Reshaping a nanobody against a bacterial acylphosphatase

The target is an acylphosphatase from a Planctomycetaceae bacterium, and the binder is a 120-residue nanobody. All structures and binding outcomes here are computed estimates, and none has been measured.

Target sequence: MTNSKKAMNVIRNRVIFTGRVQGVGFRYATNMQARSYRVGGYVRNLQDGTVELVIEGEREEVAWFIASVQERMTGVIKETNKTIEVASGEFAEFSVLY

Starting nanobody: QVQLQESGGGLVQPGGSLRLSCTASESIDSLNAVGWYRQISGKERELVARIRIIGDGADYSDSVKGRFTITRDNTKNTVYLQMNSLKRGDTAVYYCNAYTRAGGRLEDIWGQGTQVTVSS

Here is the predicted structure of the unmutated complex.
């Protein structure tokens, strides 16, 4: 538990997964993994065939969640591209967007 | 609400071992994850290790990987943190944490903490 009401060290990562990542249960698996981490955000398919994950949380929590997704989906991911963004604090939960 | 009680902290020499216990007042199968955070004096609280109850596996911070092991005993509603090869830098208050998404919202449950001191 943080000792502050402010969300210290809360970050947003935008992650693009390339590879055979659509039509393989990627979004469902990511959503299930999110249940075990202190994160909010979403996962969705993009029109270019990639999967986009936007995730907010404490820096280490976000990193562990992303690593868990990479481990679970290791056979279909070719490349993972991460961009750090300013967290908005807008996500109360994690969801799949369609 | 589930309550958490830690035990097992104490004073130990560098290279020594301790085992922390965290007992929940209800079944841990209803929780999403149970684990340990620590607060080193003058620093913010950080995750040490976590068992994912809903998912599979455990998470470890890089600083404890290979030295600490987290396990659970569902019959006792208890999670254990075996801490081996302790270093002075492991000195901290260790907090048991659990969280749940039972209402859709993330809700944290914290223990009161147990002091671990590594000193020669």
């Amino acid at each position: 538990m943080t000792n502050s009401k402010k969300a210290m060290n809360v970050i947003r990562n935008r992650v693009i997964f390339t590879g055979r990542v659509q039509g393989v249960g990627f979004r469902y698996a990511t959503n299930m993994q999110a249940r075990s981490y202190r994160v909010g955000g979403y996962v969705r398919n993009l029109q270019d065939g990639t999967v986009e994950l936007v995730i907010e949380g404490e820096r280490e929590e976000v990193a562990w969640f992303i690593a868990s997704v990479q481990e679970r989906m290791t056979g279909v991911i070719k490349e993972t591209n991460k961009t750090i963004e300013v967290a908005s604090g807008e996500f109360a939960e994690f969801s799949v967007l369609y | 609400q589930v309550q958490l009680q830690e035990s097992g902290g104490g004073l130990v020499q560098p290279g020594g071992s301790l085992r922390l216990s965290c007992t929940a007042s209800e079944s841990i199968d209803s929780l999403n994850a149970v684990g340990w955070y620590r607060q080193i004096s003058g620093k913010e609280r950080e995750l040490v290790a976590r068992i994912r109850i809903i998912g599979d596996g455990a998470d470890y911070s890089d600083s404890v990987k290979g030295r600490f092991t987290i396990t659970r005993d569902n019959t006792k509603n208890t999670v254990y943190l075996q801490m081996n090869s302790l270093k002075r830098g492991d000195t901290a208050v260790y907090y048991c944490n659990a969280y749940t998404r039972a209402g859709g919202r993330l809700e944290d449950i914290w223990g009161q903490g147990t002091q671990v001191t590594v000193s020669s």

Residues are numbered sequentially along each chain, not by an antibody scheme. The nanobody sits over target R35, S36, Y37 and R38, where a helix runs into a loop. Binder N32 in CDR1 and Y99 and R101 in CDR3 hydrogen-bond to the backbone of this stretch, while binder D108 forms a salt bridge with target R38. CDR2 gathers around target Y37, binder R50 pairs with target E61, and framework L47 rests on target W64.

Each candidate makes a swap in the template, meaning the best nanobody so far. Swapped positions always belong to the binder.

What does L106->I do in CDR3?

Prediction: The swap is computed to be neutral, so the template stays. Either isomer lies against target R38, and the loss of a hydrogen bond from the binder's own Y37 to that arginine has no evident cost.

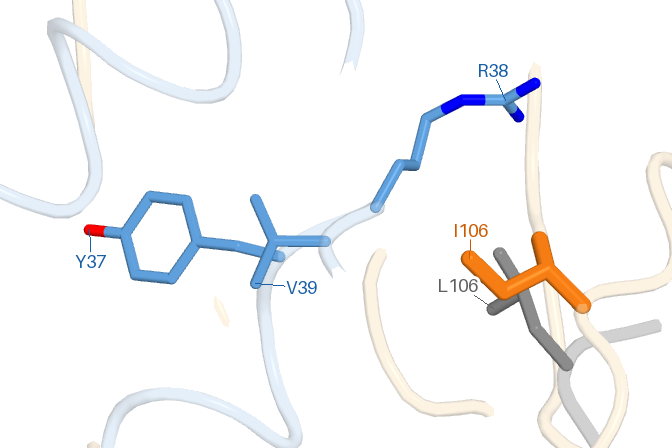
L106->I, with the old side chain gray, the new one orange, and target Y37, R38 and V39 blue. Dashes in these pictures mark polar contacts in a single prediction; the text follows the consensus of the predictions, so the two can differ.

How does G104->W, which puts a large ring into CDR3, fare?

Prediction: It is predicted to be harmless, and is not kept. Glycine grazes target E93 and tryptophan leans on it, but an aromatic ring probably gains little from covering a charged side chain.

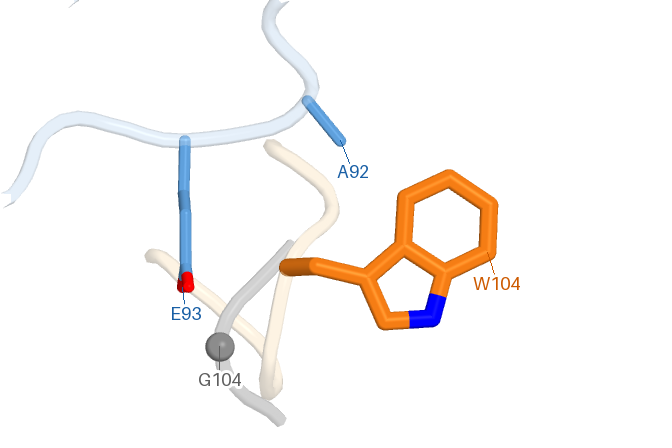
G104->W beside target A92 and E93.

What follows from N32->H in CDR1?

Prediction: Expected affinity is about the same, and N32 stays. Histidine preserves the hydrogen bond to the backbone of target R35, packs against that residue and adds a main-chain bond to target S36. These extra contacts bring no clear benefit.

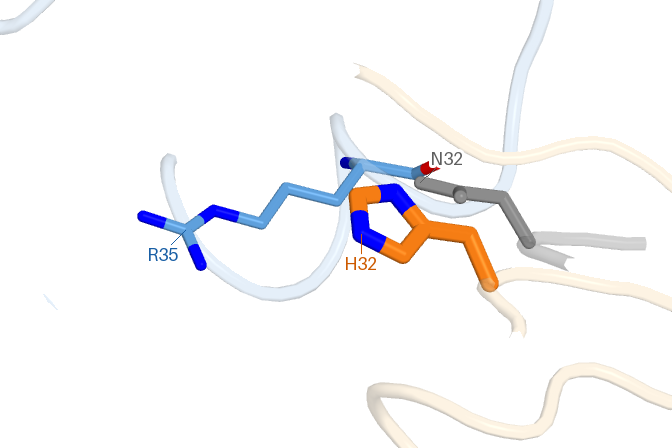
N32->H beside target R35.

What is the effect of G55->Y in CDR2?

Prediction: There is neither a predicted gain nor a loss, so the template stands. Glycine only brushes target S36, whereas tyrosine spreads across target A29, M32, Q33 and R72. Covering more surface here is apparently not enough.

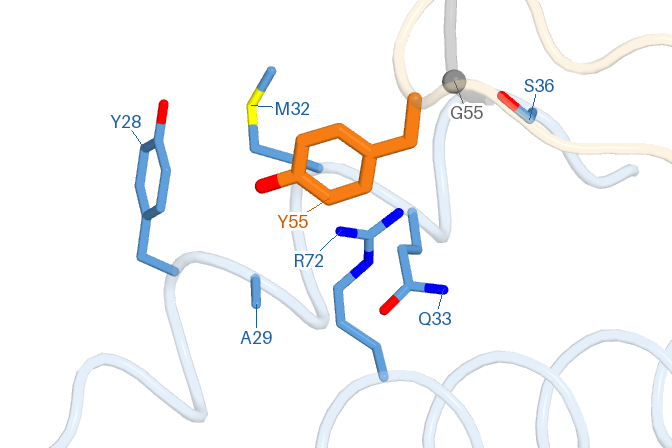
G55->Y among target Y28, A29, M32, Q33, S36 and R72.

How does CDR3 take Y99->D?

Prediction: This candidate is predicted to bind worse and is dropped. Tyrosine lies along target S36, Y37 and R38 and hydrogen-bonds to the backbone there. With aspartate the nanobody cannot be placed reliably, so the new contacts are unknown, but a short acid plausibly replaces neither the ring nor its donor hydroxyl.

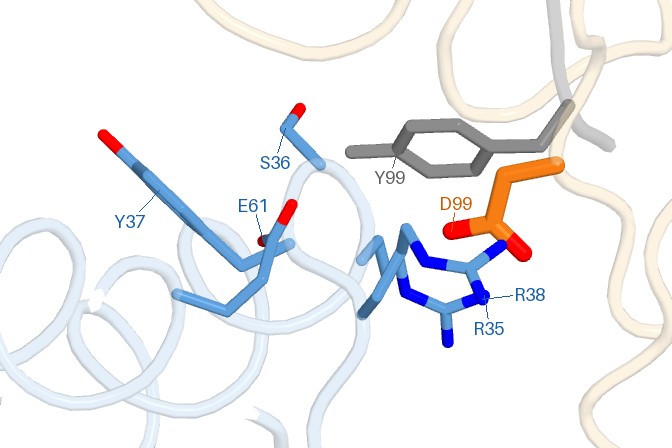
Y99->D with target R35 through R38 and E61.

What does an amide do in CDR2, with G55->N?

Prediction: The result is a large predicted gain, and this candidate becomes the template. Asparagine merely trades a glancing contact with target S36 for one with target Q33, which explains little.

The pose shifts, however. Binder I54 moves from target R35 to M32, and binder R101 gains a hydrogen bond to the backbone of target R35 as binder N32 loses one. Binder D59 stops packing against target Y37, and binder D62 approaches the like-charged target E60. Asparagine may favor a loop shape that seats the whole nanobody better.

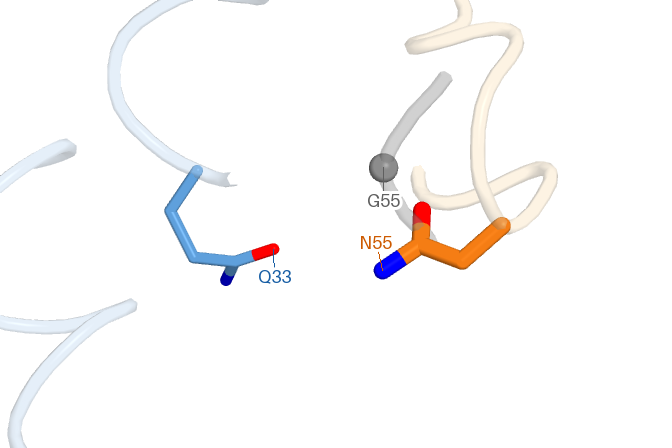
G55->N near target Q33, with the old binder laid onto the new pose.

What comes of adding a positive charge to CDR3 through G104->R?

Prediction: The swap is expected to reduce affinity, and G104 stays. A faint contact with target A92 and E93 becomes a salt bridge to E93, and binder Y99 gains a bond to the backbone of target Y37. Yet binder R101 loses its bond to the backbone of target R35, which may outweigh both.

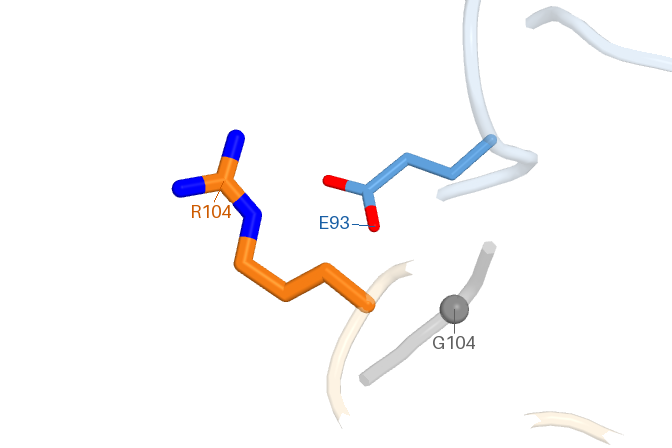
G104->R beside target E93.

What happens when Y99->F removes a hydroxyl from CDR3?

Prediction: The change is computed to be unfavorable and is not kept. Phenylalanine contacts all of target R35 through R38, but cannot make tyrosine's hydrogen bond to the backbone of target S36. Binder N32 and I54 also return to their earlier contacts with target R35, suggesting that the hydroxyl helps hold the newer pose.

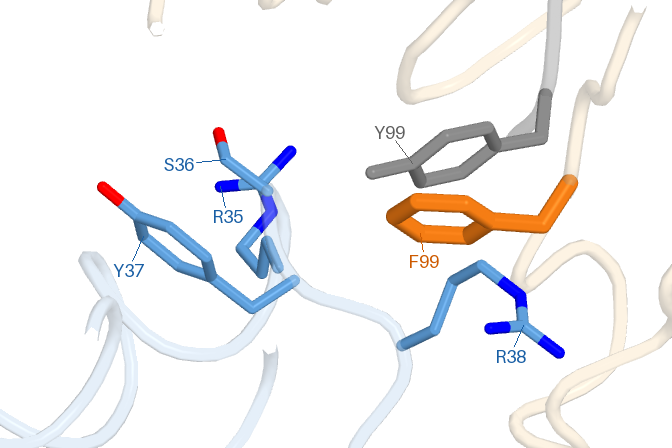
Y99->F with target R35, S36, Y37 and R38.

How does an acid in CDR3, G103->D, affect binding?

Prediction: It is predicted to be harmful, so glycine remains. G103 has no steady partner, and aspartate only skims target E93. Binder R101 loses both its packing and its hydrogen bond with target R35, so the cost may come from a disturbed loop, perhaps with some repulsion between the acids.

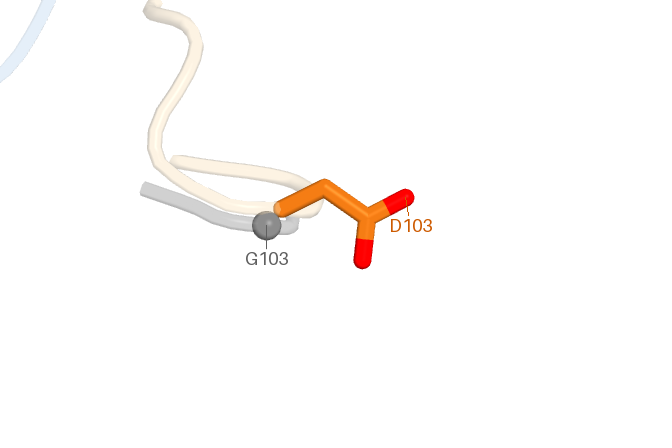
G103->D, with no target residue close enough to be drawn.

What does lengthening the CDR1 amide, N32->Q, do?

Prediction: The outcome is a predicted loss, and the template is unchanged. Both side chains rest against target R35, so the contacts do not explain the difference.

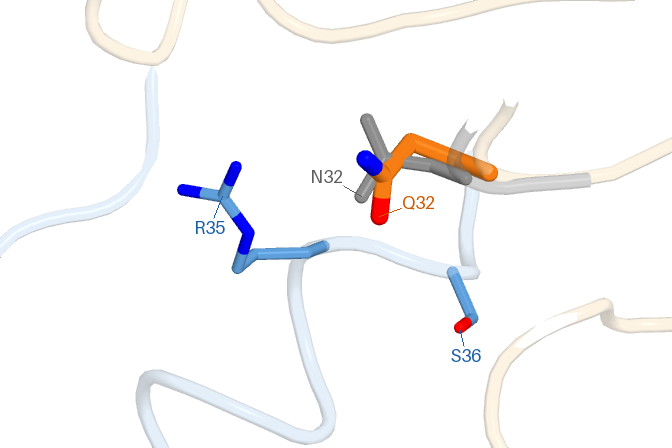
N32->Q beside target R35 and S36.

How does the hydrophobic swap N55->I play out in CDR2?

Prediction: The candidate is predicted to bind worse, and N55 stays. Isoleucine presses against target M32 and Q33, where asparagine hardly reaches Q33. Binder N32 gains hydrogen bonds, but binder R101 lets go of target R35. As with tyrosine here, more packing brings no benefit, and the effect on the pose may matter more.

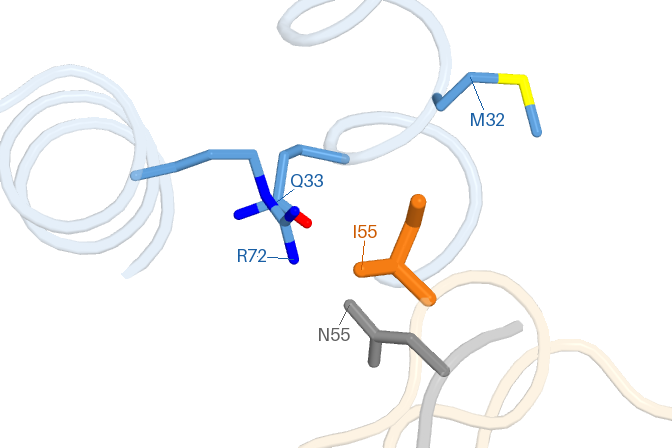
N55->I near target M32, Q33 and R72, with the old binder laid onto the new pose.

What if D59->Y replaces a CDR2 acid with an aromatic ring?

Prediction: This is expected to reduce affinity sharply, and it is discarded. Aspartate sits against target W64, while the tyrosine candidate has no trustworthy modelled placement. The ring may be too bulky, though that remains a guess.

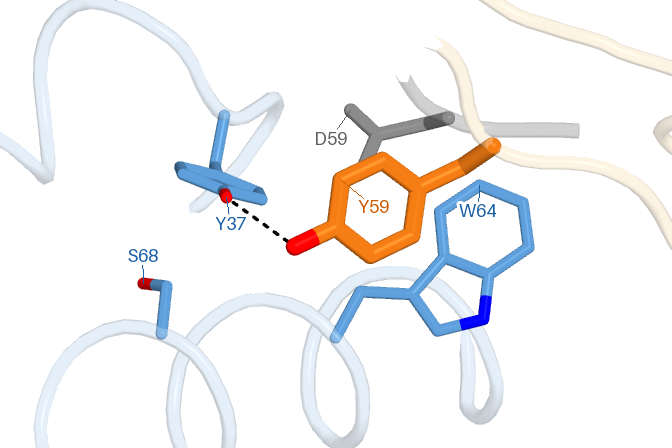
D59->Y with target Y37, W64 and S68.

What results from R52->I, which takes a positive charge out of CDR2?

Prediction: The swap is predicted to be helpful and joins N55 in the template. Arginine lies across target S36 and Y37 and hydrogen-bonds to the latter, while isoleucine keeps only the packing against that tyrosine. Binder N32 moves from target R35 to hydrogen-bond with S36, although binder N97 loses its bond to target R38. A compact hydrophobe may suit the aromatic ring while leaving the serine free for CDR1.

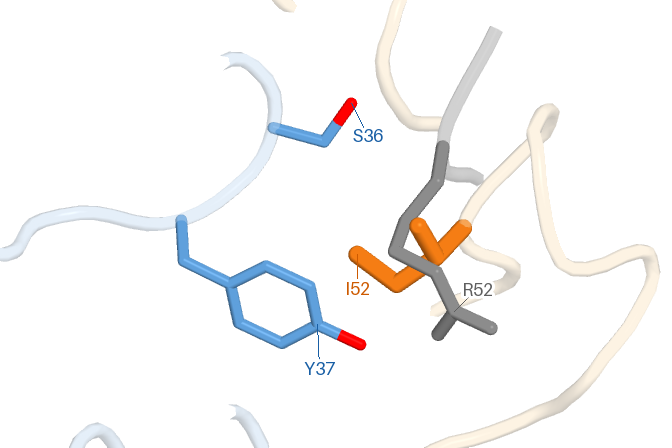
R52->I beside target S36 and Y37.

Does moving the branch point, with I52->L, make a difference?

Prediction: Leucine is computed to be unfavorable, so I52 stays. It touches target S36 as well as Y37, much as arginine does, and binder N32 loses its hydrogen bond to that serine. Shape therefore seems to count here beyond hydrophobicity.

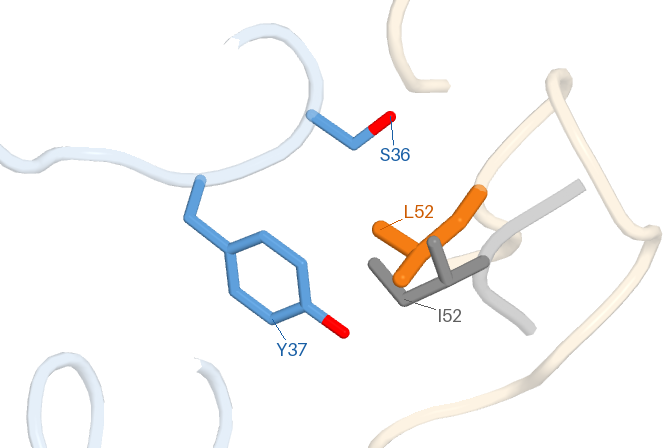
I52->L beside target S36 and Y37.

How does CDR2 respond to D59->F?

Prediction: There is a large predicted loss, and D59 is retained. Phenylalanine keeps the contact with target W64 and adds target Y37, but binder N32 loses its bond to target S36 and binder I54 leaves target M32. Taken with the tyrosine result, this suggests that a ring here unsettles the surrounding interface.

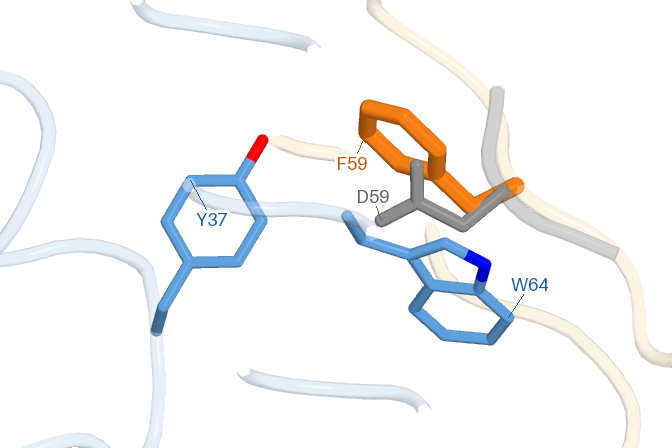
D59->F with target Y37 and W64.

What does N97->P do at the base of CDR3?

Prediction: The candidate is predicted to bind far worse and is set aside. Asparagine has only a marginal contact with target R38, and no dependable pose emerges with proline. Because proline restricts the backbone and lacks an amide hydrogen, it may distort the strand leading into CDR3.

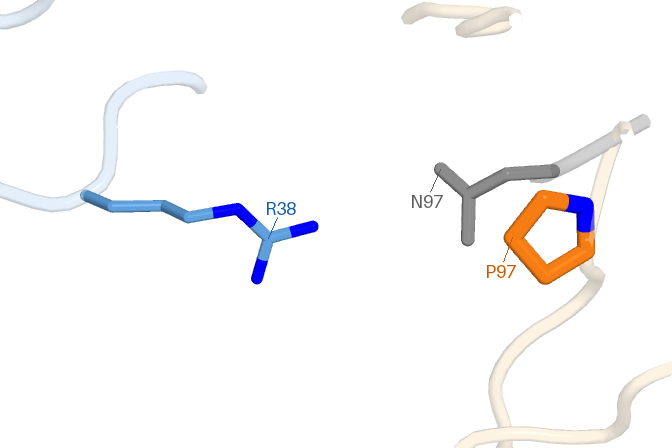
N97->P near target R38, with the variant laid onto the earlier design's pose.

How does Y99->F fare now that the template carries I52?

Prediction: It is again predicted to be harmful, and tyrosine stays. Packing widens from target R38 to include S36 and Y37, but the hydrogen bond to the backbone of target S36 disappears. Binder L106 also comes away from target R38.

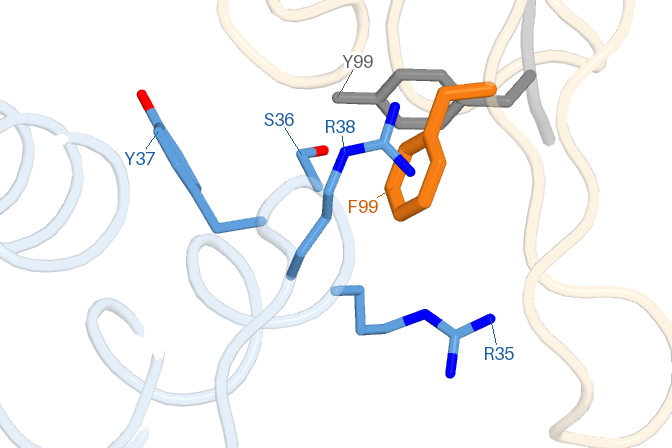
Y99->F alongside target R35 through R38.

What about a larger ring at that position, Y99->W?

Prediction: This is computed to be strongly unfavorable and is not adopted. Tryptophan lies against target S36 and R38 without tyrosine's bond to the backbone. The contacts do not show why the loss exceeds that with phenylalanine, though bulk may contribute.

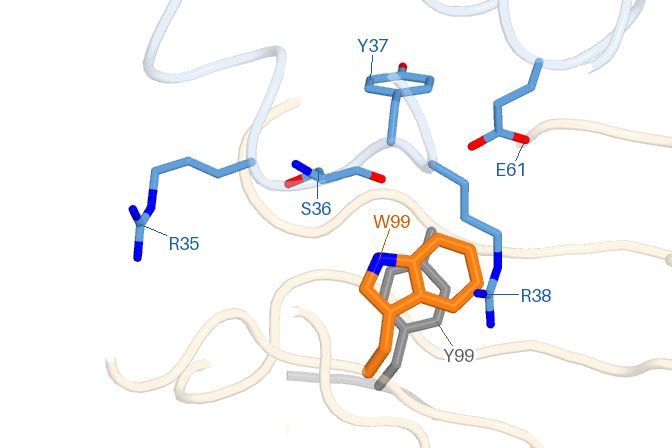
Y99->W with target R35 through R38 and E61.

What does trimming a carbon from CDR2, with I52->V, do?

Prediction: Valine is predicted to be harmless but no better, so I52 remains. It preserves the packing against target Y37, and binder I54 picks up a contact with target Q33. Both residues branch at the beta carbon and stay off target S36, which may be why they behave alike.

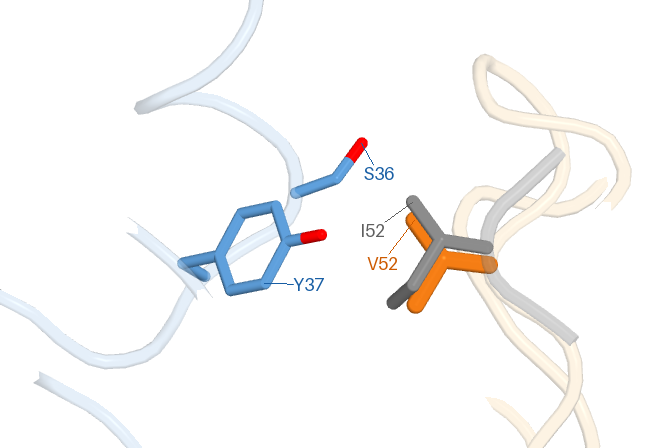
I52->V beside target S36 and Y37.

The best design overall carries R52->I/G55->N. It is predicted to bind far better than the starting nanobody, with moderate confidence in its modelled interface.

Final nanobody: QVQLQESGGGLVQPGGSLRLSCTASESIDSLNAVGWYRQISGKERELVARIIIINDGADYSDSVKGRFTITRDNTKNTVYLQMNSLKRGDTAVYYCNAYTRAGGRLEDIWGQGTQVTVSS

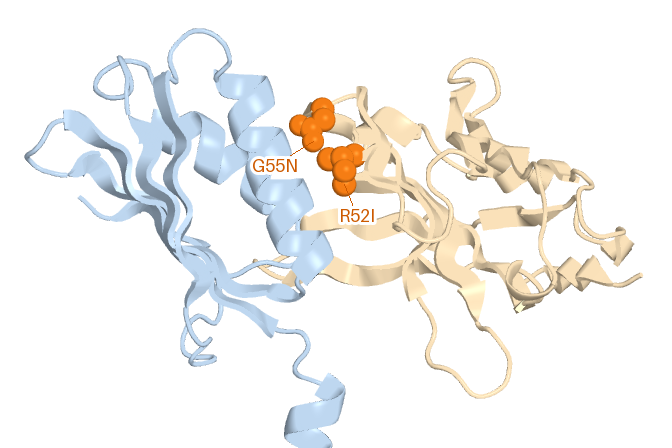
The whole final complex, with the target pale blue, the binder pale orange and the side chains that differ from the start as orange spheres.

For this target, the predictions favor a binder that hydrogen-bonds to the backbone where the helix ends. Binder Y99 bonds to target S36, and neither phenylalanine, tryptophan nor aspartate substitutes for it. Binder R101 bonds to target R35 and Y37, and several unfavorable swaps share the loss of its R35 bond. Salt bridges from binder D108 to target R38 and binder R50 to target E61 flank these bonds, with binder L47 on target W64, though no swap tests those residues or R101 directly.

In CDR2, the predictions favor isoleucine or valine at 52 against target Y37, the small aspartate at 59 beside target W64, and asparagine at 55, which in the final model hydrogen-bonds to target Q33 and Y37. On the starting design, binder position 32 accepts asparagine or histidine, and 106 accepts leucine or isoleucine. The computed outcomes argue against aromatic rings at binder position 59, proline at 97, leucine at 52, isoleucine at 55, glutamine at 32, aspartate at 103 and arginine at 104. Added contacts alone are a poor guide to predicted affinity here, especially when they displace existing hydrogen bonds to target R35 and S36.